Mutating a minibinder against YncA

The target was the L-amino acid N-acyltransferase YncA from Halobacillus.

Target sequence: MKIRKAKPEDVPAIAKVHVDAWLETYRGIVPDPYLNRLSYKKRERLWEENIKKYNISVIETEEDGVFGFATWDGGSSGGEYDSELSSLYILKKYHRQGAGRLLLSSTFRELKERGHRNLVVKVLSENPARYFYEKMGAEKVEEVSISVEGKRIMETIYSWKIDGREY

Starting binder sequence: MREREEIIEGMLEFLRRREGYSDEELEEARRKMRRMSDEAFEILQEIRIDLLLGVPGAAEKIREFLRR

Predicted starting complex, target first:
Amino acid sequence: MKIRKAKPEDVPAIAKVHVDAWLETYRGIVPDPYLNRLSYKKRERLWEENIKKYNISVIETEEDGVFGFATWDGGSSGGEYDSELSSLYILKKYHRQGAGRLLLSSTFRELKERGHRNLVVKVLSENPARYFYEKMGAEKVEEVSISVEGKRIMETIYSWKIDGREY
Amino acid sequence: MREREEIIEGMLEFLRRREGYSDEELEEARRKMRRMSDEAFEILQEIRIDLLLGVPGAAEKIREFLRR
Repeated sequence: MKIRKAKPEDVPAIAKVHVDAWLETYRGIVPDPYLNRLSYKKRERLWEENIKKYNISVIETEEDGVFGFATWDGGSSGGEYDSELSSLYILKKYHRQGAGRLLLSSTFRELKERGHRNLVVKVLSENPARYFYEKMGAEKVEEVSISVEGKRIMETIYSWKIDGREY
Repeated sequence: MREREEIIEGMLEFLRRREGYSDEELEEARRKMRRMSDEAFEILQEIRIDLLLGVPGAAEKIREFLRR
């Protein structure tokens, strides 16, 4: 498996991974009507625009192509954290094979090269991906309750210091 | 109507906390959300979930949607 910067031709694959990973992850956590309206075509249009503006890394195999991606933003407002991992999604078929660690480590390397000192990630507390972040050494900063269409959803905020440590 | 009002209040709380909306911005958002069609309100709630789940650009889309 190989990591590289996303290219415009990756947009259909990124959109597919995005939709499929959300359906695999958020069923039972976010409202079903929202998930039922997800569209590969709408997500392609979103990523056509976003690929021009945001940092995106992809992970791929020769057999299946792109099966995961990560995005990060070095401009978190509020001043406490100087970067945020906005997305990290890997298709369930490829879970527990080290792909998440590779994507996260690549993200840390890029942020360190740019002089960033910390990284935050926000994750729904019911999303099991939070345990991956804990395994990778993230420290829990906060839990918040958020009201979404009448449902209380818990969110956990994690952070890392970017100090040259390998994960 | 009452169901929409409850959703509006939850969204205003979210916008204040997550996006730092001022009291004036929240009041404008409230007025807009009360007047928009059911269809528009549903689209706005979809963008709100995108923002919650880290979709790049969602915060700006919400501001644009509420600006009109």

Every structure and binding outcome described here was computed, and none was measured.

Candidate 1. R48Y/L53W/P56L was made on the starting binder, the first reference. Arg48 had contacted the target's Val148 and Ser147 backbone, Leu53 its Trp22, Tyr26 and Leu124, and Pro56 its Trp47, Asn50 and Tyr54. The variant's affinity was estimated to be far below the reference's, and it was dropped. No reliable binding pose emerged. Tryptophan may have crowded the aromatic patch, but any of the three mutations could have been responsible.

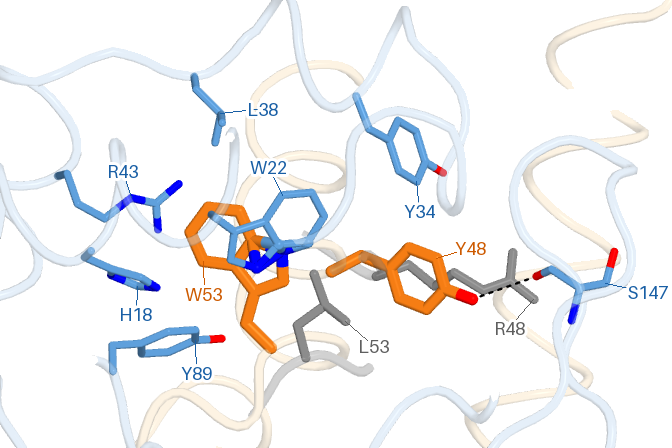
L53W and R48Y near the target's Trp22, Tyr34 and Ser147, with old side chains gray, new ones orange and target residues blue. Only one of the repeated predictions is pictured each time, with dashes for its possible hydrogen bonds; the text goes by what most predictions agree on, which may be fewer bonds.

Candidate 2. I49L altered a third-helix residue that lay against the target's Pro31, Tyr34 and Val148. Predicted affinity seemed about the same, so the reference stayed. Leu49 kept Tyr34 and Val148 but lost Pro31, while the binder's Asp50 and Leu53 made new contacts with Tyr34. This hydrophobic patch apparently accepted either isomer.

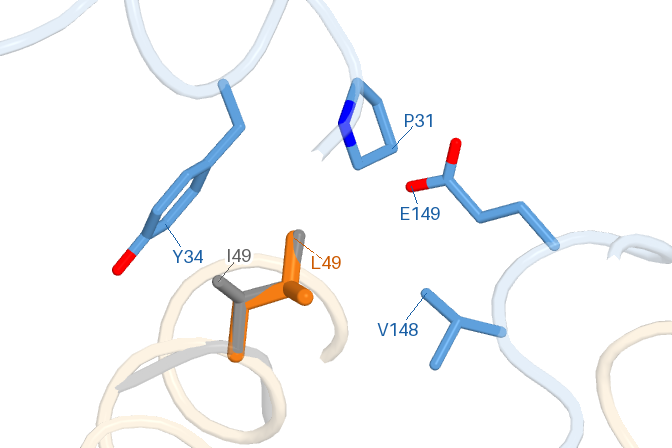
I49L beside the target's Pro31, Tyr34 and Val148.

Candidate 3. F14R replaced a first-helix ring that rested on the target's Ile146. The computed effect on binding was strongly unfavorable, and the mutation was discarded. Arg14 formed a salt bridge with the target's Glu155 but sat near its positive Lys122, and the binder's Glu42 lost the target's Arg37. The new charge pairing probably could not repay the lost hydrophobic packing.

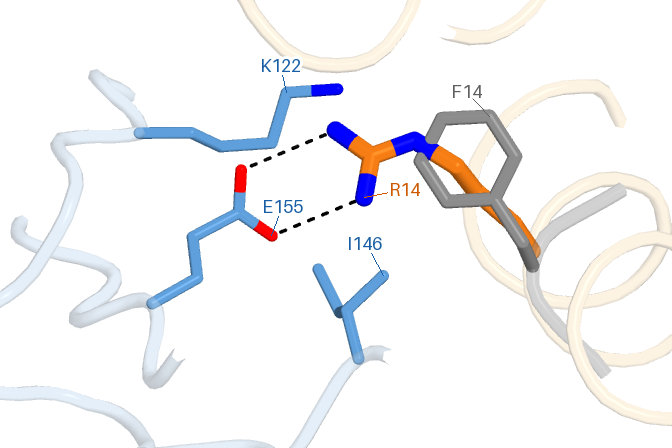
F14R with the target's Lys122, Ile146 and Glu155, the old binder overlaid on the new pose.

Candidate 4. F14R/I49A/V55K changed Phe14 and Ile49 together with the loop residue Val55, which had touched the target's Trp22 and Leu46. This combination tended to weaken predicted binding severely and was set aside. The complex could not be placed with confidence. F14R had been costly alone, so the added harm from shrinking Ile49 or putting a charge beside Trp22 remained unknown.

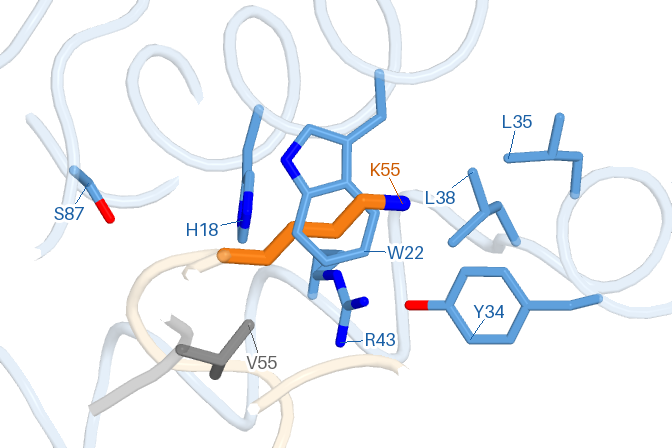
V55K near the target's Trp22, Tyr34 and Arg43, the variant overlaid on the earlier design's pose.

Candidate 5. E46D/R48Q/I49L changed three third-helix residues. On the target, Glu46 had contacted Tyr34 and Arg37, Arg48 had held Ser147 and Val148, and Ile49 had met Pro31, Tyr34 and Val148. Versus the reference, this was probably the stronger binder by prediction, and it became the new reference. Asp46 retained the Arg37 salt bridge, though near the negative Glu149, and Gln48 retained the Ser147 backbone hydrogen bond. Leu49 additionally reached Val30, and the binder's Gln45 met Glu149. Since I49L alone was neutral, the gain likely needed one or both of the other mutations, perhaps through closer seating of the helix.

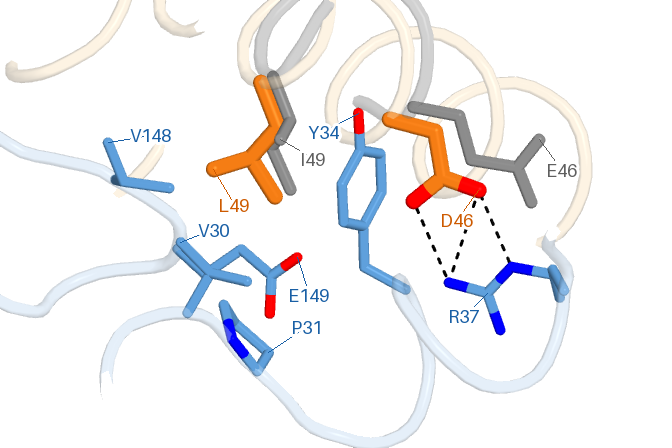
I49L and E46D among the target's Val30, Pro31, Tyr34, Arg37 and Val148.

Candidate 6. In L52R/P56I/E60V, Leu52 had contacted the target's Leu124 and Ile146, Pro56 its Leu46, Trp47, Asn50 and Tyr54, and Glu60 nothing consistently. In short, the prediction was much worse, and the reference held. Arg52 hydrogen-bonded to the Ser147 backbone but left Leu124, and the binder's Gln48 lost its own Ser147 bond. Ile56 gave up Leu46 and reached Thr71, while Val60 grazed Tyr54. A charge on a hydrophobic surface and a loop without its rigid proline were both plausible costs.

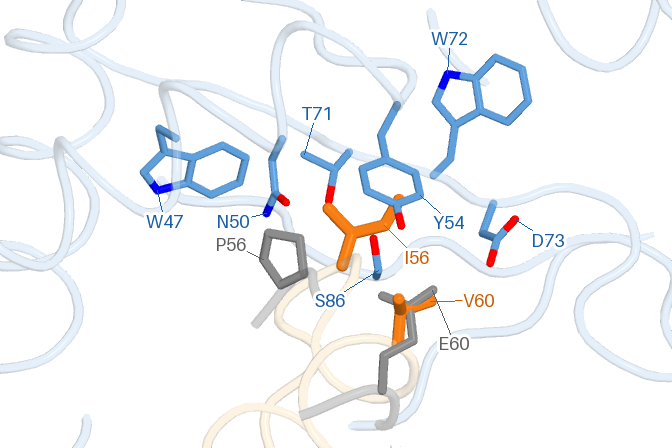
P56I and E60V near the target's Trp47, Asn50, Tyr54 and Thr71.

Candidate 7. R17S/L53M/G57E replaced Arg17, which brushed the target's Val144, Leu53, which sat among its Trp22, Tyr26, Tyr34 and Leu124, and Gly57, which had a backbone hydrogen bond to its Tyr54. Affinity was estimated to be lower than the reference's, and the candidate was not kept. Ser17 made no lasting contact. Met53 kept the aromatics and gained a backbone bond to Tyr89 but lost Leu124, and Glu57 paired with the target's Lys53. Losing leucine's branched shape or glycine's flexibility may have outweighed these gains.

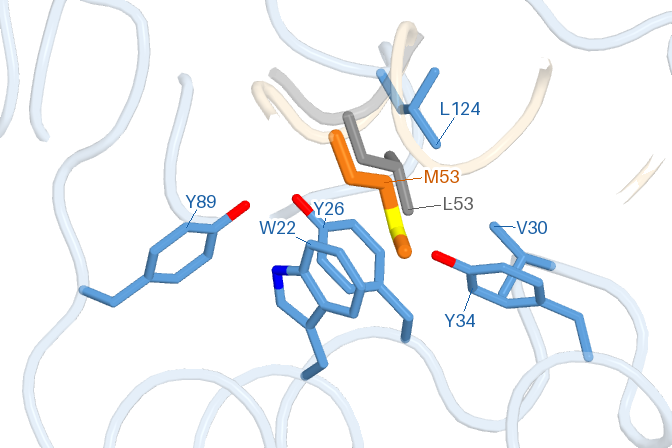
L53M among the target's Trp22, Tyr26, Tyr34, Tyr89 and Leu124.

Candidate 8. R17V/L53V/G54H changed Arg17 and Leu53 again, along with the loop residue Gly54, which lightly touched the target's Ser86 and Ser87. Modelled affinity appeared far lower, leaving the reference in place. Val17 lost Val144, and Val53 reached only Trp22 and Tyr26. His54 hydrogen-bonded to the target's Glu155 and Lys122 backbone, but the binder's Gln48 released Ser147. Valine may have underfilled the pocket, or histidine may have displaced the loop.

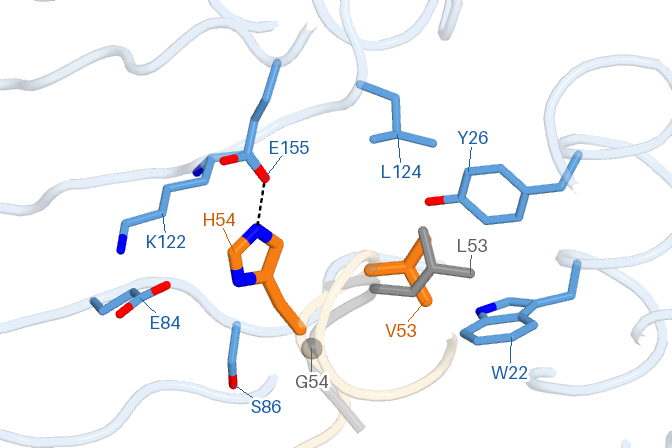
L53V and G54H with the target's Trp22, Tyr26, Ser86, Lys122 and Glu155.

Candidate 9. G10H/L53H/E60W altered Gly10, which skimmed the target's Ser147, the pocket residue Leu53, and the noncontacting Glu60. The predicted effect was judged highly unfavorable, and nothing was carried forward. His10 engaged Ser147, His53 hydrogen-bonded to the target's His18, Arg43 and Tyr89, and Trp60 found no steady partner. The pose shifted, separating the binder's Ile7 from Glu149 and its Glu42 from Arg37. The new polar contacts seemingly came at the expense of the original fit.

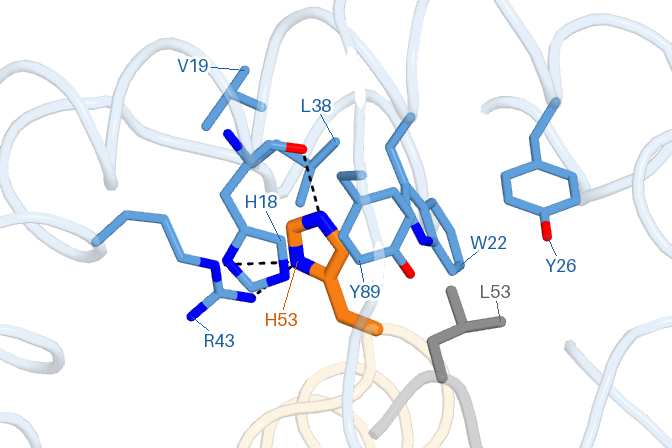
L53H near the target's His18, Trp22, Arg43 and Tyr89.

Candidate 10. R17K/R18L/E60V replaced Arg17 at the target's Val144, the noncontacting Glu60, and Arg18, which formed a salt bridge with the target's Glu155 near its Lys122. The set tended to worsen computed binding and was dropped. Lys17 remained peripheral, Val60 stayed unengaged, and Leu18 settled on Ile146. The missing salt bridge was a likely cost, although no variant isolated it.

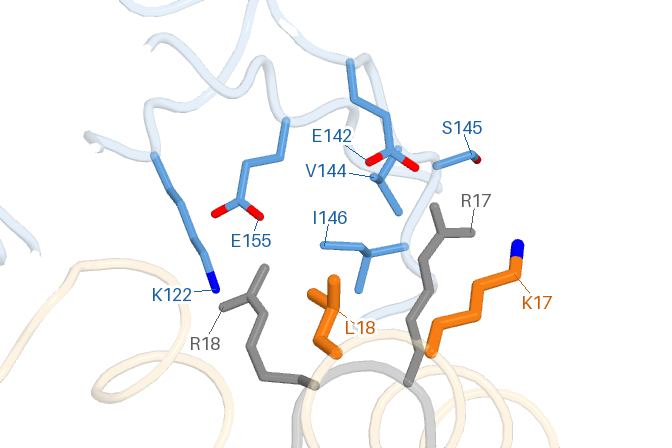
R18L and R17K near the target's Lys122, Val144, Ile146 and Glu155.

Candidate 11. R18L/E42F/D50E changed three charged residues. Arg18 had paired with the target's Glu155, Glu42 had paired with its Arg37, and Asp50 had hydrogen-bonded to its Tyr34. Against the reference, this was expected to be a much weaker binder, and it was discarded. In a shifted pose, Leu18 met Ile157, Phe42 met Glu149, and Glu50 retained Tyr34. The binder's Ile7 and Gln45 left Glu149, and Gln48 left Ser147. The replaced side chains may together have helped hold the helices in register.

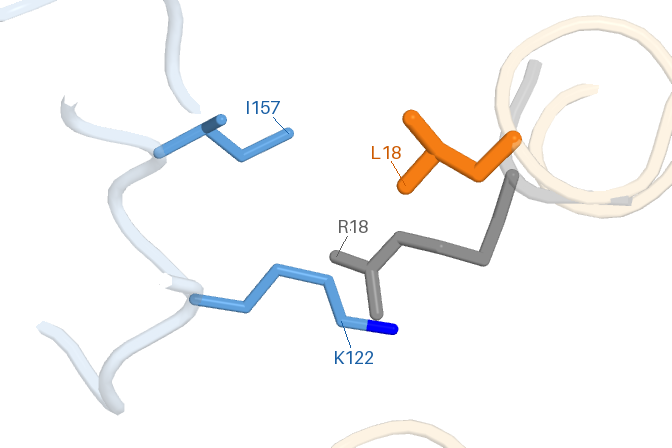
R18L with the target's Lys122 and Ile157, the old binder overlaid on the new pose.

Candidate 12. L52F/L53V/G54A changed consecutive residues: Leu52 on the target's Leu124 and Ile146, Leu53 in its aromatic pocket, and Gly54 beside its Ser86 and Ser87. The predicted verdict was far worse, so the reference remained. Phe52 spread onto the target's Ser145, Ile153, Met154 and Glu155, Val53 lost Tyr26 and Tyr34, and Ala54 made only glancing contact. The binder's Gln48 and Leu49 lost Ser147 and Pro31, respectively. A larger side chain beside a smaller one may have tilted the helix.

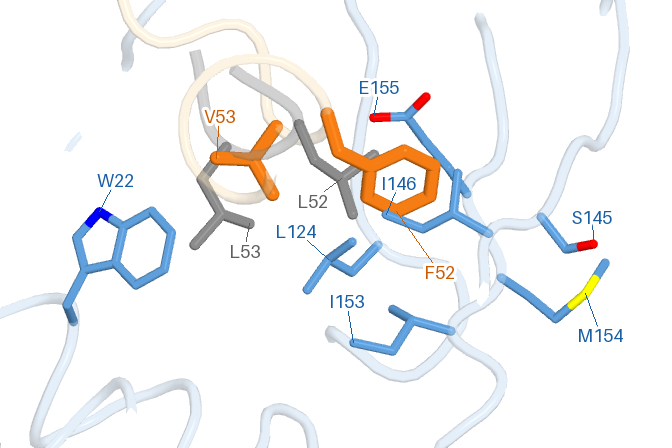
L52F and L53V with the target's Trp22, Leu124, Ile146 and Ile153.

Candidate 13. E42R reversed the charge of a residue that lay against the target's Arg37 and formed a salt bridge with it. Affinity was estimated to be higher than the reference's, and the variant became the new reference. Arg42 still rested on Arg37 despite their like charges, and the binder's Gly57 lost its bond to the target's Tyr54. The contacts did not explain the gain, though the salt bridge at position 42 appeared dispensable.

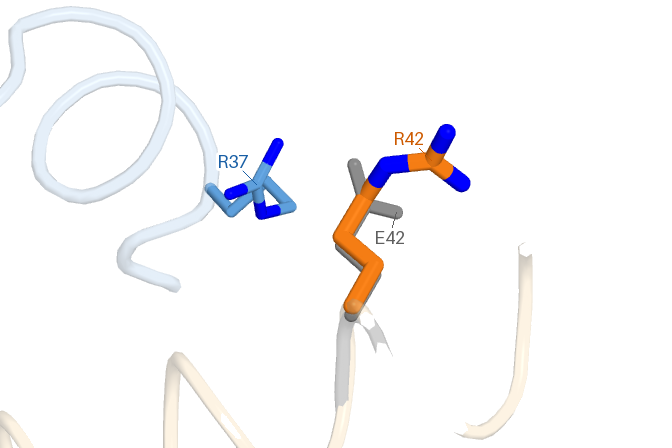
E42R beside the target's Arg37.

Candidate 14. I7L/L49V/D50E altered Ile7 on the target's Glu149, Leu49 on its Val30, Pro31, Tyr34 and Val148, and Asp50 on its Tyr34. Predicted affinity seemed much lower, and the mutations were not kept. Leu7 retained Glu149, but Val49 held only Tyr34, Glu50 lost its hydrogen bond, and the binder's Leu53 also left Tyr34. Valine was probably too short to span the patch, and glutamate perhaps too long to position its carboxylate well.

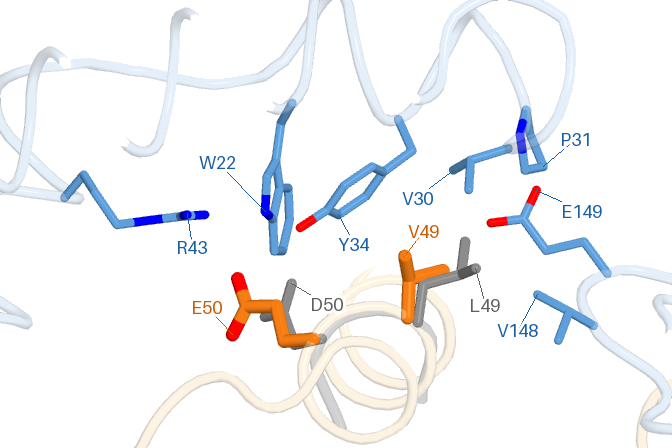
L49V and D50E near the target's Val30, Pro31, Tyr34 and Val148.

Candidate 15. F65H changed a fourth-helix residue with no persistent target contact. The computed effect on binding was about neutral, and the reference stayed. His65 also lay clear of the target, which probably explained the tolerance.

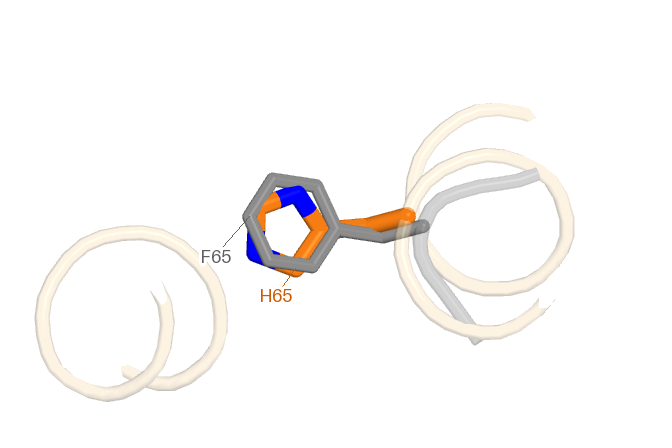
F65H, with no target residue close enough to be drawn.

Candidate 16. M1S/E6R/L44A changed residues at the N-terminus and in the first and third helices, none in steady contact with the target. The combination tended to improve predicted binding and became the reference. The new residues made no steady contacts either, so the interface offered no explanation. An indirect effect on the binder's fold or charge was possible.

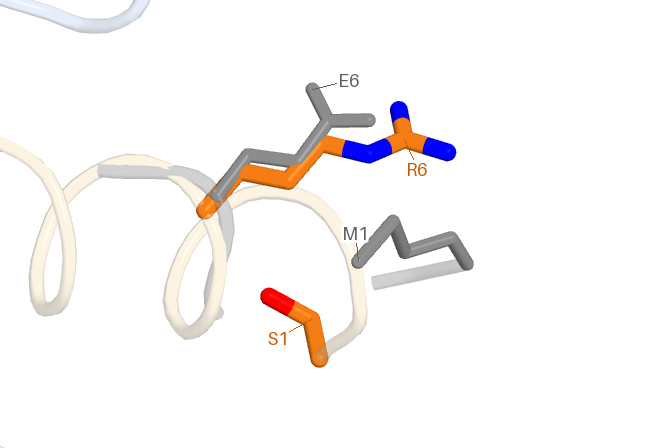
E6R and M1S, with no target residue near enough to be shown.

Candidate 16 was the best design overall, carrying M1S/E6R/E42R/L44A/E46D/R48Q/I49L. It was predicted to bind far better than the starting binder, with a confidently modelled interface.

Final binder sequence: SRERERIIEGMLEFLRRREGYSDEELEEARRKMRRMSDEAFRIAQDIQLDLLLGVPGAAEKIREFLRR

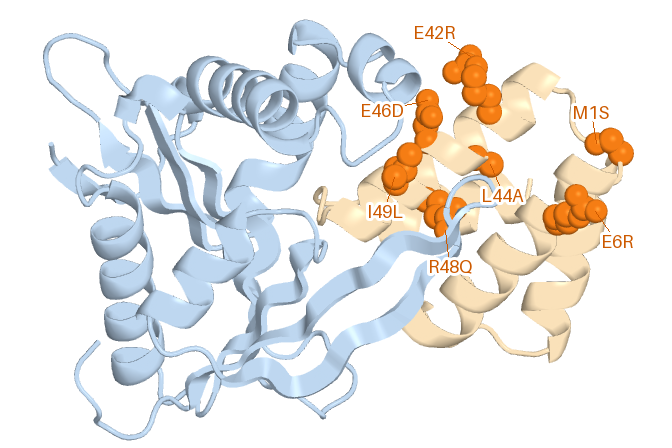
The final complex, with the target pale blue, the binder pale orange and side chains that differ from the start as orange spheres.

The predictions favored a hydrophobic center on the binder's third helix and following loop. Position 49 suited leucine or isoleucine against the target's Pro31, Tyr34 and Val148. Leu52 and Leu53 covered the target's Leu124, Trp22 and Tyr26, while Val55 and Pro56 lay along its helical surface from Trp22 to Tyr54. On the first helix, Phe14 against the target's Ile146 had the clearest support from a single mutation.

Around this center, the favored design joined the binder's Asp46 to the target's Arg37, Gln48 to the Ser147 backbone, Asp50 to Tyr34, Glu13 to Arg152, and Arg18 to Glu155. Arginine was preferred to glutamate at binder position 42, for unclear reasons.

The predictions argued against arginine at binder position 14. Less directly, because these mutations came in groups, they disfavored shortening residue 49, lengthening Asp50, removing Arg18, and replacing any residue from Leu52 to Gly57, especially Leu53. New hydrogen bonds and salt bridges generally did not compensate when the existing hydrophobic fit was disturbed.